Scientist: The starting design is a 65-residue minibinder against an Xcc1710-like domain-containing protein. How does it sit?

Target sequence: MPLNQEHPDYTYALRAADGRHAKVNEQILQQSFILMPDELVEHWPVPSLGQLQPAHMDAVLALNPAVILLGTGERQQFPSTDVLAACLTRGIGLEAMTNAAAARTYNVLASEGRRVALAMIVGG

Starting design: GEEERSEDEREFERIFREFQRNQFREGRRLLANNGDDEAALEQFGKNRAELWEKKLEEFLARRRQ

Co-folded model of the target and the binder:
Amino acid sequence: MPLNQEHPDYTYALRAADGRHAKVNEQILQQSFILMPDELVEHWPVPSLGQLQPAHMDAVLALNPAVILLGTGERQQFPSTDVLAACLTRGIGLEAMTNAAAARTYNVLASEGRRVALAMIVGG
Amino acid sequence: GEEERSEDEREFERIFREFQRNQFREGRRLLANNGDDEAALEQFGKNRAELWEKKLEEFLARRRQ
Repeated sequence: MPLNQEHPDYTYALRAADGRHAKVNEQILQQSFILMPDELVEHWPVPSLGQLQPAHMDAVLALNPAVILLGTGERQQFPSTDVLAACLTRGIGLEAMTNAAAARTYNVLASEGRRVALAMIVGG
Repeated sequence: GEEERSEDEREFERIFREFQRNQFREGRRLLANNGDDEAALEQFGKNRAELWEKKLEEFLARRRQ
């Protein structure tokens, strides 16, 4: 891994992620969460992609991100048009990918000082 | 060194910004023309995820060399 997650320039590094667990620094998360380089919201009430509604994005958008990464678990999936619209109307892009891909993308963007928000669906 | 990694990071950022601009253009077009078409939405997301994962892997592979 060319990205150095042992000595980050930001507070929260995503050390591992799959559909059931994520390791943020030394903390294991088993429920969906929102992560910014300098803030962790441990409880995001979205247990599965099928339950994701536009209103759930309010918590993510309130963090004023430049881009949103949506981790959809073990398989890549895309949320409803309503969810996409909630982000795009605010001028904020939404990219949906597996949790593993989202973790890698988050770490690169955070290391570059970008205001990336990772909304990761875990458990299910 | 640092300058080499910084150049790779700036290139990655340019690629990502262009990728985001494309999402705004294509995403708004999708919503305007195909807002109720779940298959088009799914294909939109799949195409973007595949393209992004390819670009990310290419970026990471270069840094290993």

Colleague: It lays two helices against the target. On helix 1, binder F12 and F16 cover a hydrophobic patch around target V67, V108 and L109, while F24 rests against target L88 and the G91 to G93 loop. On helix 2, binder W52 lies against target M97 and T105. Binder E13, R48 and E57 form salt bridges with target R114, E95 and R104, respectively. All the structures and binding effects we discuss are computed, not measured.

Scientist: What does L60E, near the end of helix 2, do?

Colleague: The variant is level with the starting design by the score. Binder L60 only grazes target R104, whereas glutamate lies against it and forms a salt bridge. Elsewhere, binder F16 gains packing, but Q20 and G45 lose hydrogen bonds to the target. These changes may cancel, and the starting design remains the current lead.

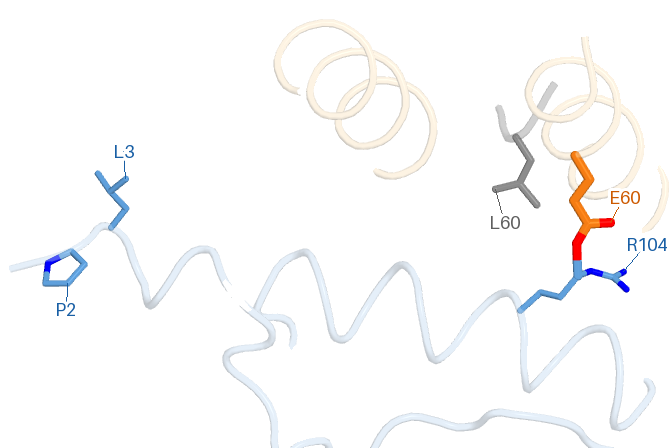
L60E near target P2, L3 and R104, with the old side chain gray, the new one orange and target residues blue. Here and below, any dashes link polar atoms that lie close in one sampled model; a bond that most other predictions lack is treated as absent in the text.

Scientist: And E53L, further back on that helix?

Colleague: By the score, it is inferior. Binder E53 rests against target A101, which might seem a good partner for leucine, yet the variant has no reliable predicted placement. The acid may suit a site near positively charged target R104, though that is an inference.

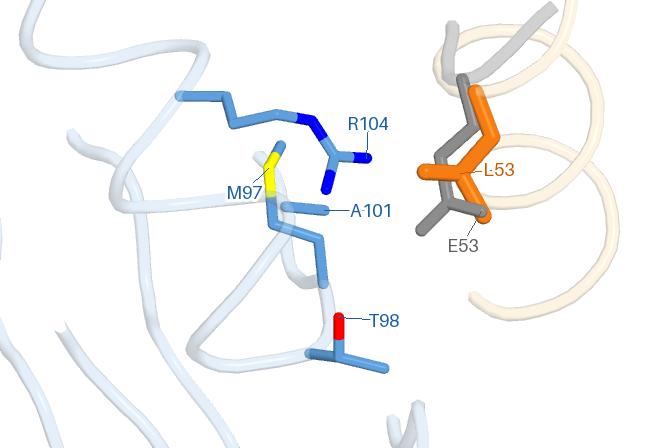
E53L laid onto the earlier design's pose, with target M97, T98, A101 and R104.

Scientist: What about Q23R on helix 1 together with E57K on helix 2?

Colleague: That pair is inferior by the score. Binder Q23 hydrogen-bonds to the backbone of target L94, and E57 pairs with target R104. The new contacts are unknown because the binding mode is uncertain. Arginine may fit the backbone site poorly, and lysine could repel R104, but either replacement might be responsible.

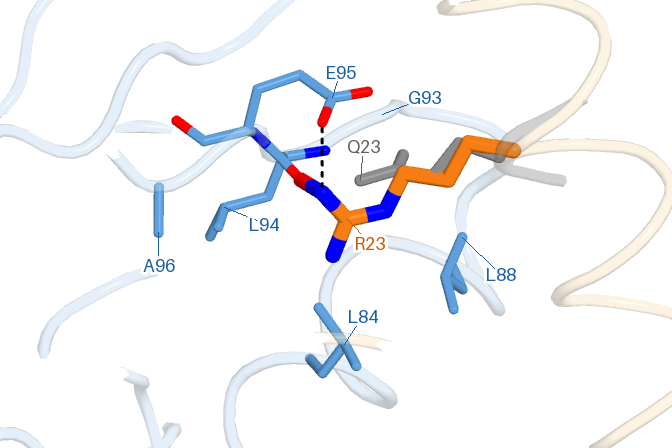
Q23R with target L84, L88, G93, L94, E95 and A96.

Scientist: How does E53K compare with the current lead?

Colleague: The score rates it inferior. Where the binder's glutamate meets target A101, lysine reverses the charge, and no dependable pose emerges. Since neutral leucine also falls behind, losing the acid is a more general explanation than adding a positive charge.

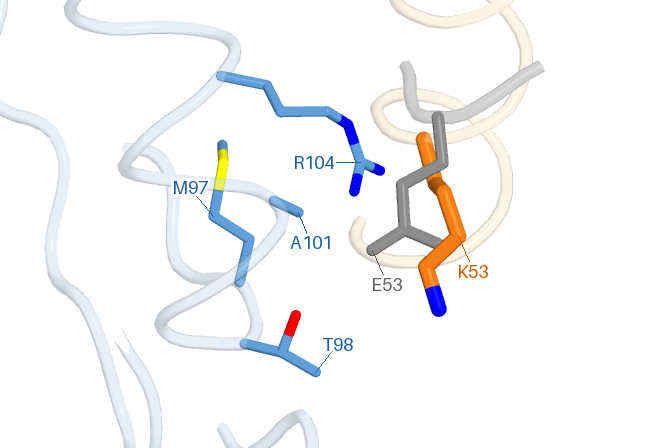
E53K superimposed on the earlier design's pose, beside target M97, T98, A101 and R104.

Scientist: Suppose E53R is combined with F19W on helix 1?

Colleague: The combination is inferior by the score. Binder F19 lies against target E95 and E53 against A101, but the variant cannot be placed with confidence. The result fits a preference for glutamate at 53, although the bulkier tryptophan could also contribute.

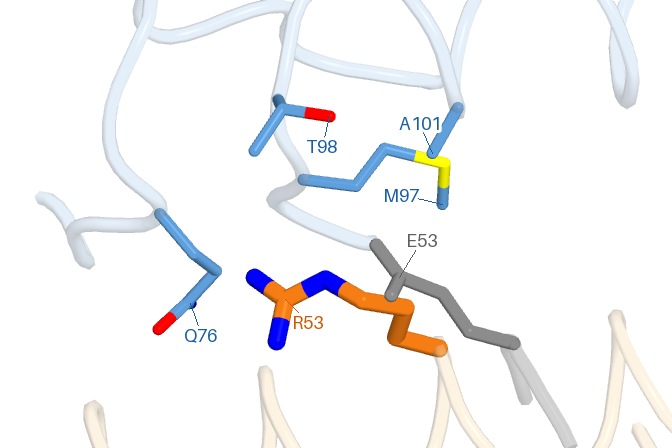
E53R laid onto the earlier design's pose, with target Q76, M97, T98 and A101.

Scientist: What happens with F12L on helix 1?

Colleague: This replacement leaves the design inferior by the score. The binder's phenylalanine spreads across target V108, L109 and E112, and with leucine the pose becomes uncertain. Being hydrophobic is apparently not enough here; the broad ring probably covers the target helix better.

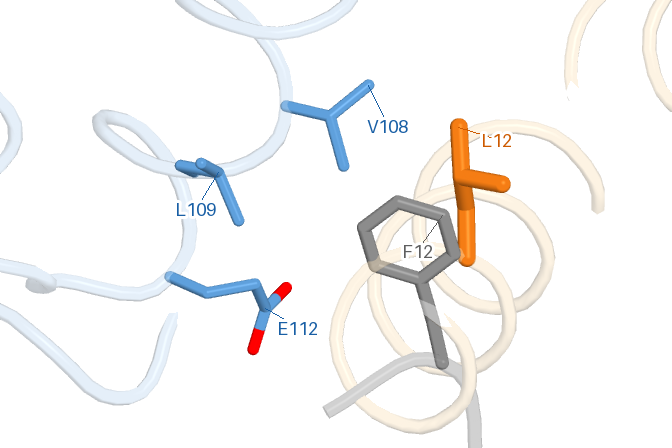
F12L against target V108, L109 and E112.

Scientist: How about G45I, within helix 2?

Colleague: It is superior by the score and becomes the current lead. Binder G45 offers only a backbone hydrogen bond to target Q76, while isoleucine nestles against target F78, P79, T81 and L84. The pose shifts: binder F12 reaches target T105 and F16 reaches L69, while L31 leaves T81 and L84. Filling a largely hydrophobic space plausibly explains the gain, and replacing a flexible glycine may also steady the helix.

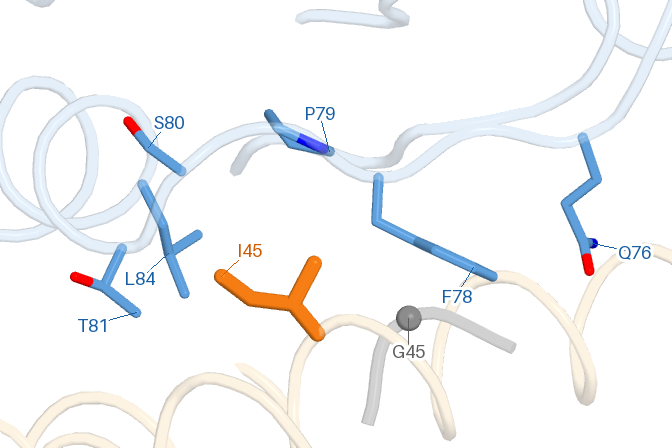
G45I among target Q76, F78, P79, S80, T81 and L84.

Scientist: With I45 in place, what does E9K on helix 1 do?

Colleague: The score ranks this variant superior, so it takes over as the current lead. Binder E9 sits close to target E112, acid against acid. Lysine removes that pairing and lays its long chain against V108 and E112, while binder E13 gains packing with target R114. No salt bridge appears for K9, so relieved repulsion and added packing are the likelier reasons.

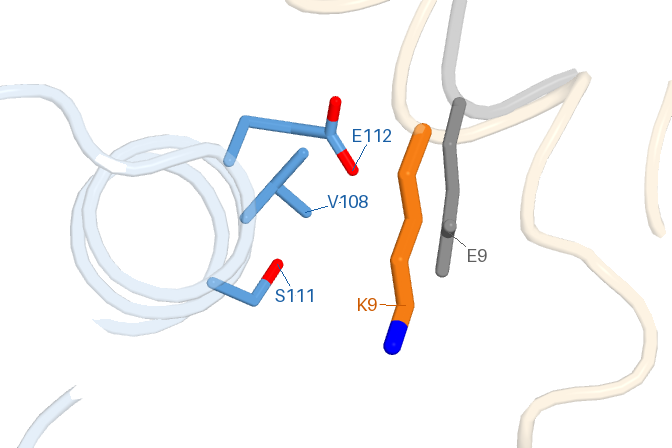
E9K beside target V108, S111 and E112.

Scientist: And R28Q, later in helix 1?

Colleague: It comes out inferior by the score. Binder R28 makes only glancing contact with target L88, whereas glutamine hydrogen-bonds to that residue's backbone. That looks like a gain, so the contacts do not explain the outcome.

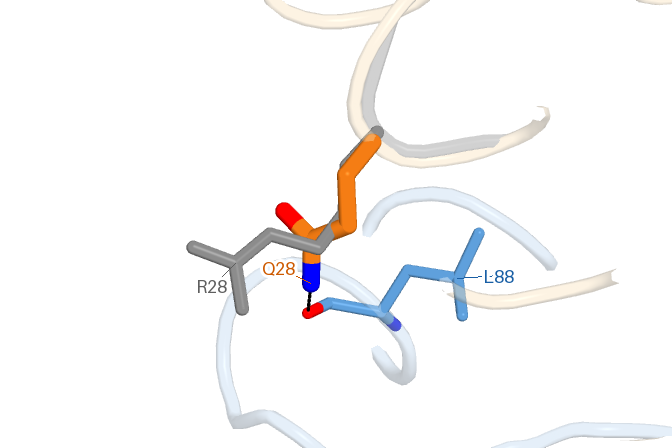
R28Q next to target L88.

Scientist: What follows from E42A on helix 2?

Colleague: By the score, the variant is about even with the current lead, which keeps E42. The binder's glutamate leans on target T81, and alanine scarcely reaches it. That contact seems to add little to predicted binding.

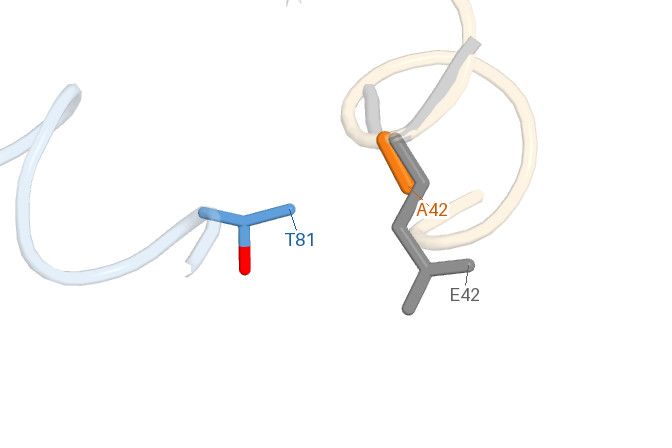
E42A next to target T81.

Scientist: What if R48A and L60A, both on helix 2, are made together?

Colleague: The variant is far superior by the score and is now the current lead. Binder R48 gives up its salt bridge with target E95, which alanine only brushes, and position 60 loses its packing with target R104. Meanwhile binder Q20 settles against target E95 and R28 against L88, Q23 loses its hydrogen bond to L94, and E38 comes near the like-charged target D82. Smaller side chains may let the helices seat better, and alanine favors helical structure, but neither replacement can be credited separately.

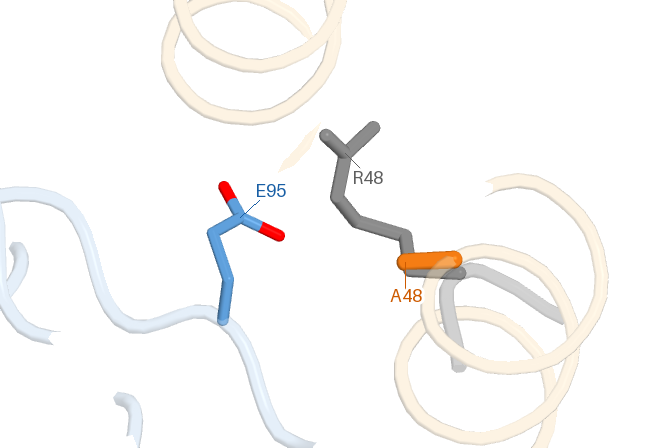
R48A beside target E95.

Scientist: From that design, how does Q20V on helix 1 fare?

Colleague: It proves inferior by the score. Valine contacts target V67 and E95, just as the binder's glutamine does. Elsewhere, binder A49 gains a backbone hydrogen bond to target Q76 and E38 moves away from D82, so the contacts offer no clear cause. Valine's weaker preference for helices is one possibility.

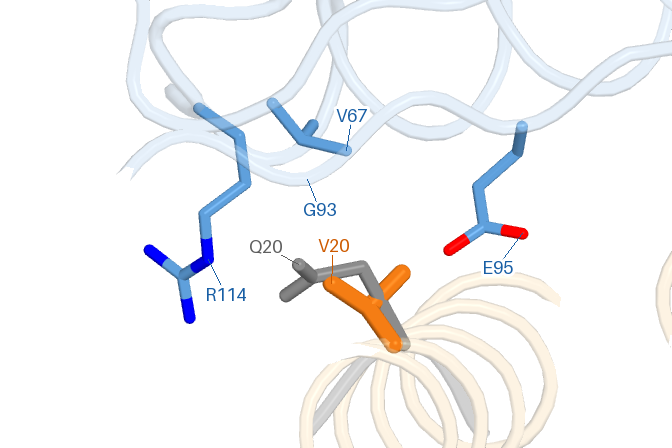
Q20V with target V67, G93, E95 and R114.

Scientist: What about L31Q on helix 1 with K46M on helix 2?

Colleague: Together they are far inferior by the score. In the current lead, binder L31 sits against target A85 and L88, and K46 against F78; the variant has no trustworthy pose. A polar amide may suit that hydrophobic patch poorly, but the methionine's share cannot be separated out.

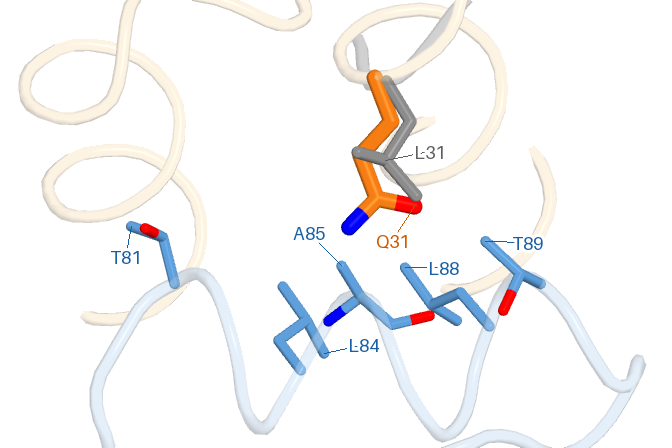
L31Q laid onto the earlier design's pose, with target T81, L84, A85, L88 and T89.

Scientist: And R28F with L41F, one on each helix?

Colleague: The score marks this variant as far inferior. Binder R28 now both lies against target L88 and hydrogen-bonds to its backbone, whereas phenylalanine cannot make that bond and hardly meets L88. At binder position 41, the ring keeps target T81 and adds L84. The lost arginine contacts or the extra bulk at 41 could be the cost.

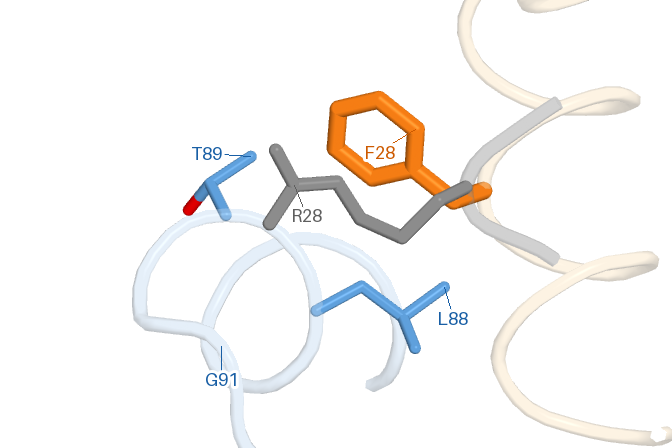
R28F near target L88, T89 and G91.

Scientist: What does K46W do by itself?

Colleague: It is inferior to the current lead by the score. Binder lysine and tryptophan both rest on target F78, so the larger ring finds no new partner. The contacts leave the drop unexplained, though lysine's charge or flexibility may matter.

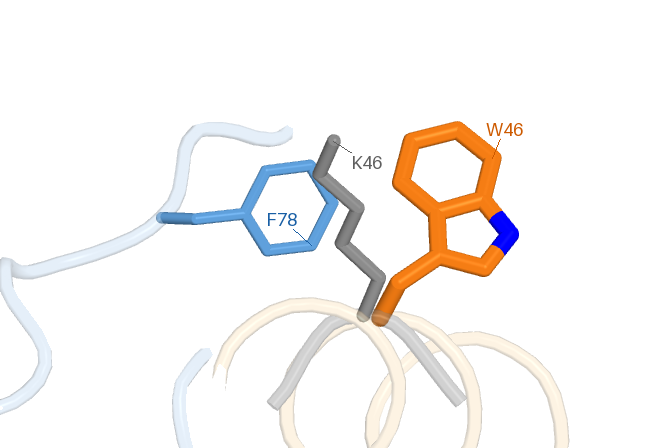
K46W against target F78.

Scientist: How about E38K, near the start of helix 2?

Colleague: The score is essentially unchanged, and the current lead keeps E38. That binder glutamate hydrogen-bonds to target T81 but sits near negatively charged D82. Lysine removes the like-charge pairing, yet loses the bond and only skims T81, so the two effects may offset each other.

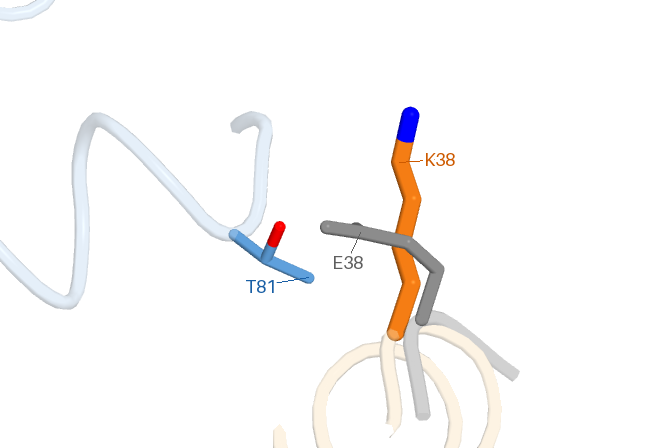
E38K beside target T81.

Scientist: What comes of K9M plus R28Y on helix 1?

Colleague: Far inferior by the score is how that pair ranks. Binder K9 lies firmly against target V108 and E112, while methionine only grazes them and S111. Tyrosine at 28 keeps contact with target L88 but loses the backbone hydrogen bond. Either loss could matter, although that bond cannot be the whole story at 28, since glutamine makes it and still falls behind.

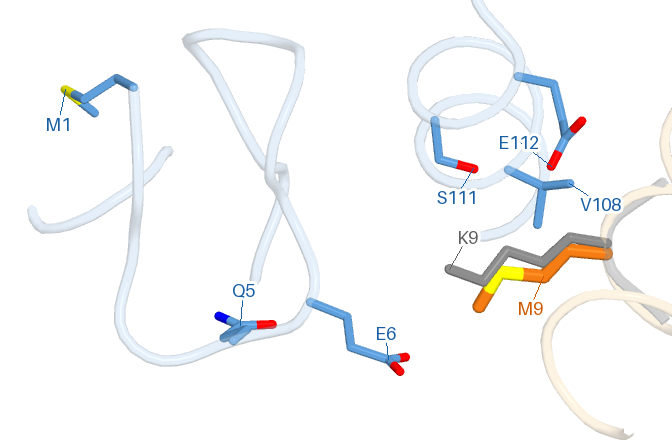
K9M with target M1, Q5, E6, V108, S111 and E112.

Scientist: And F16M, on the same helix?

Colleague: This single replacement is far inferior by the score. Binder F16 sits among target V67, L69, E95, T105 and L109, and with methionine no convincing pose remains. A rigid, flat ring probably fills this mostly hydrophobic site in a way that a slender, flexible chain cannot.

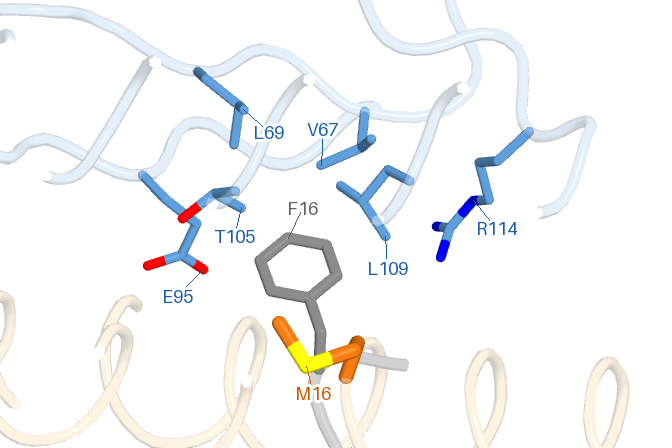
F16M among target V67, L69, E95, T105, L109 and R114.

Scientist: Which design is best overall?

Colleague: The one carrying E9K, G45I, R48A and L60A. It is far superior to the start by the score, and its interface is predicted with confidence.

Final design: GEEERSEDKREFERIFREFQRNQFREGRRLLANNGDDEAALEQFIKNAAELWEKKLEEFAARRRQ

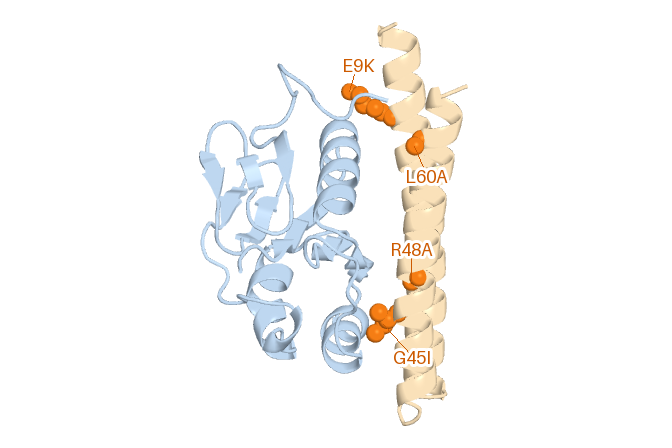
The whole final complex, with the target pale blue, the binder pale orange and side chains that differ from the start as orange spheres.

Scientist: So what does this target want from a binder?

Colleague: The predictions favor aromatic rings at binder positions 12 and 16, over the patch around target V67, V108 and L109, and a branched hydrophobic side chain at 45, against target F78 and L84. They favor lysine over an acid at 9, beside target E112, and alanines at 48 and 60 as a pair. Binder F24 and W52 and the salt bridge from E13 to target R114 also persist in the modelled interface, though no replacement tests them.

They also favor keeping binder Q20, R28, K46 and E53, and more tentatively L31, whose replacement comes only in a pair. Positions 38 and 42 look more tolerant. What they discourage is trading the rings at 12 and 16 for smaller chains, putting large aromatics at 28 or 46, and assuming that an extra salt bridge or hydrogen bond will improve predicted binding by itself.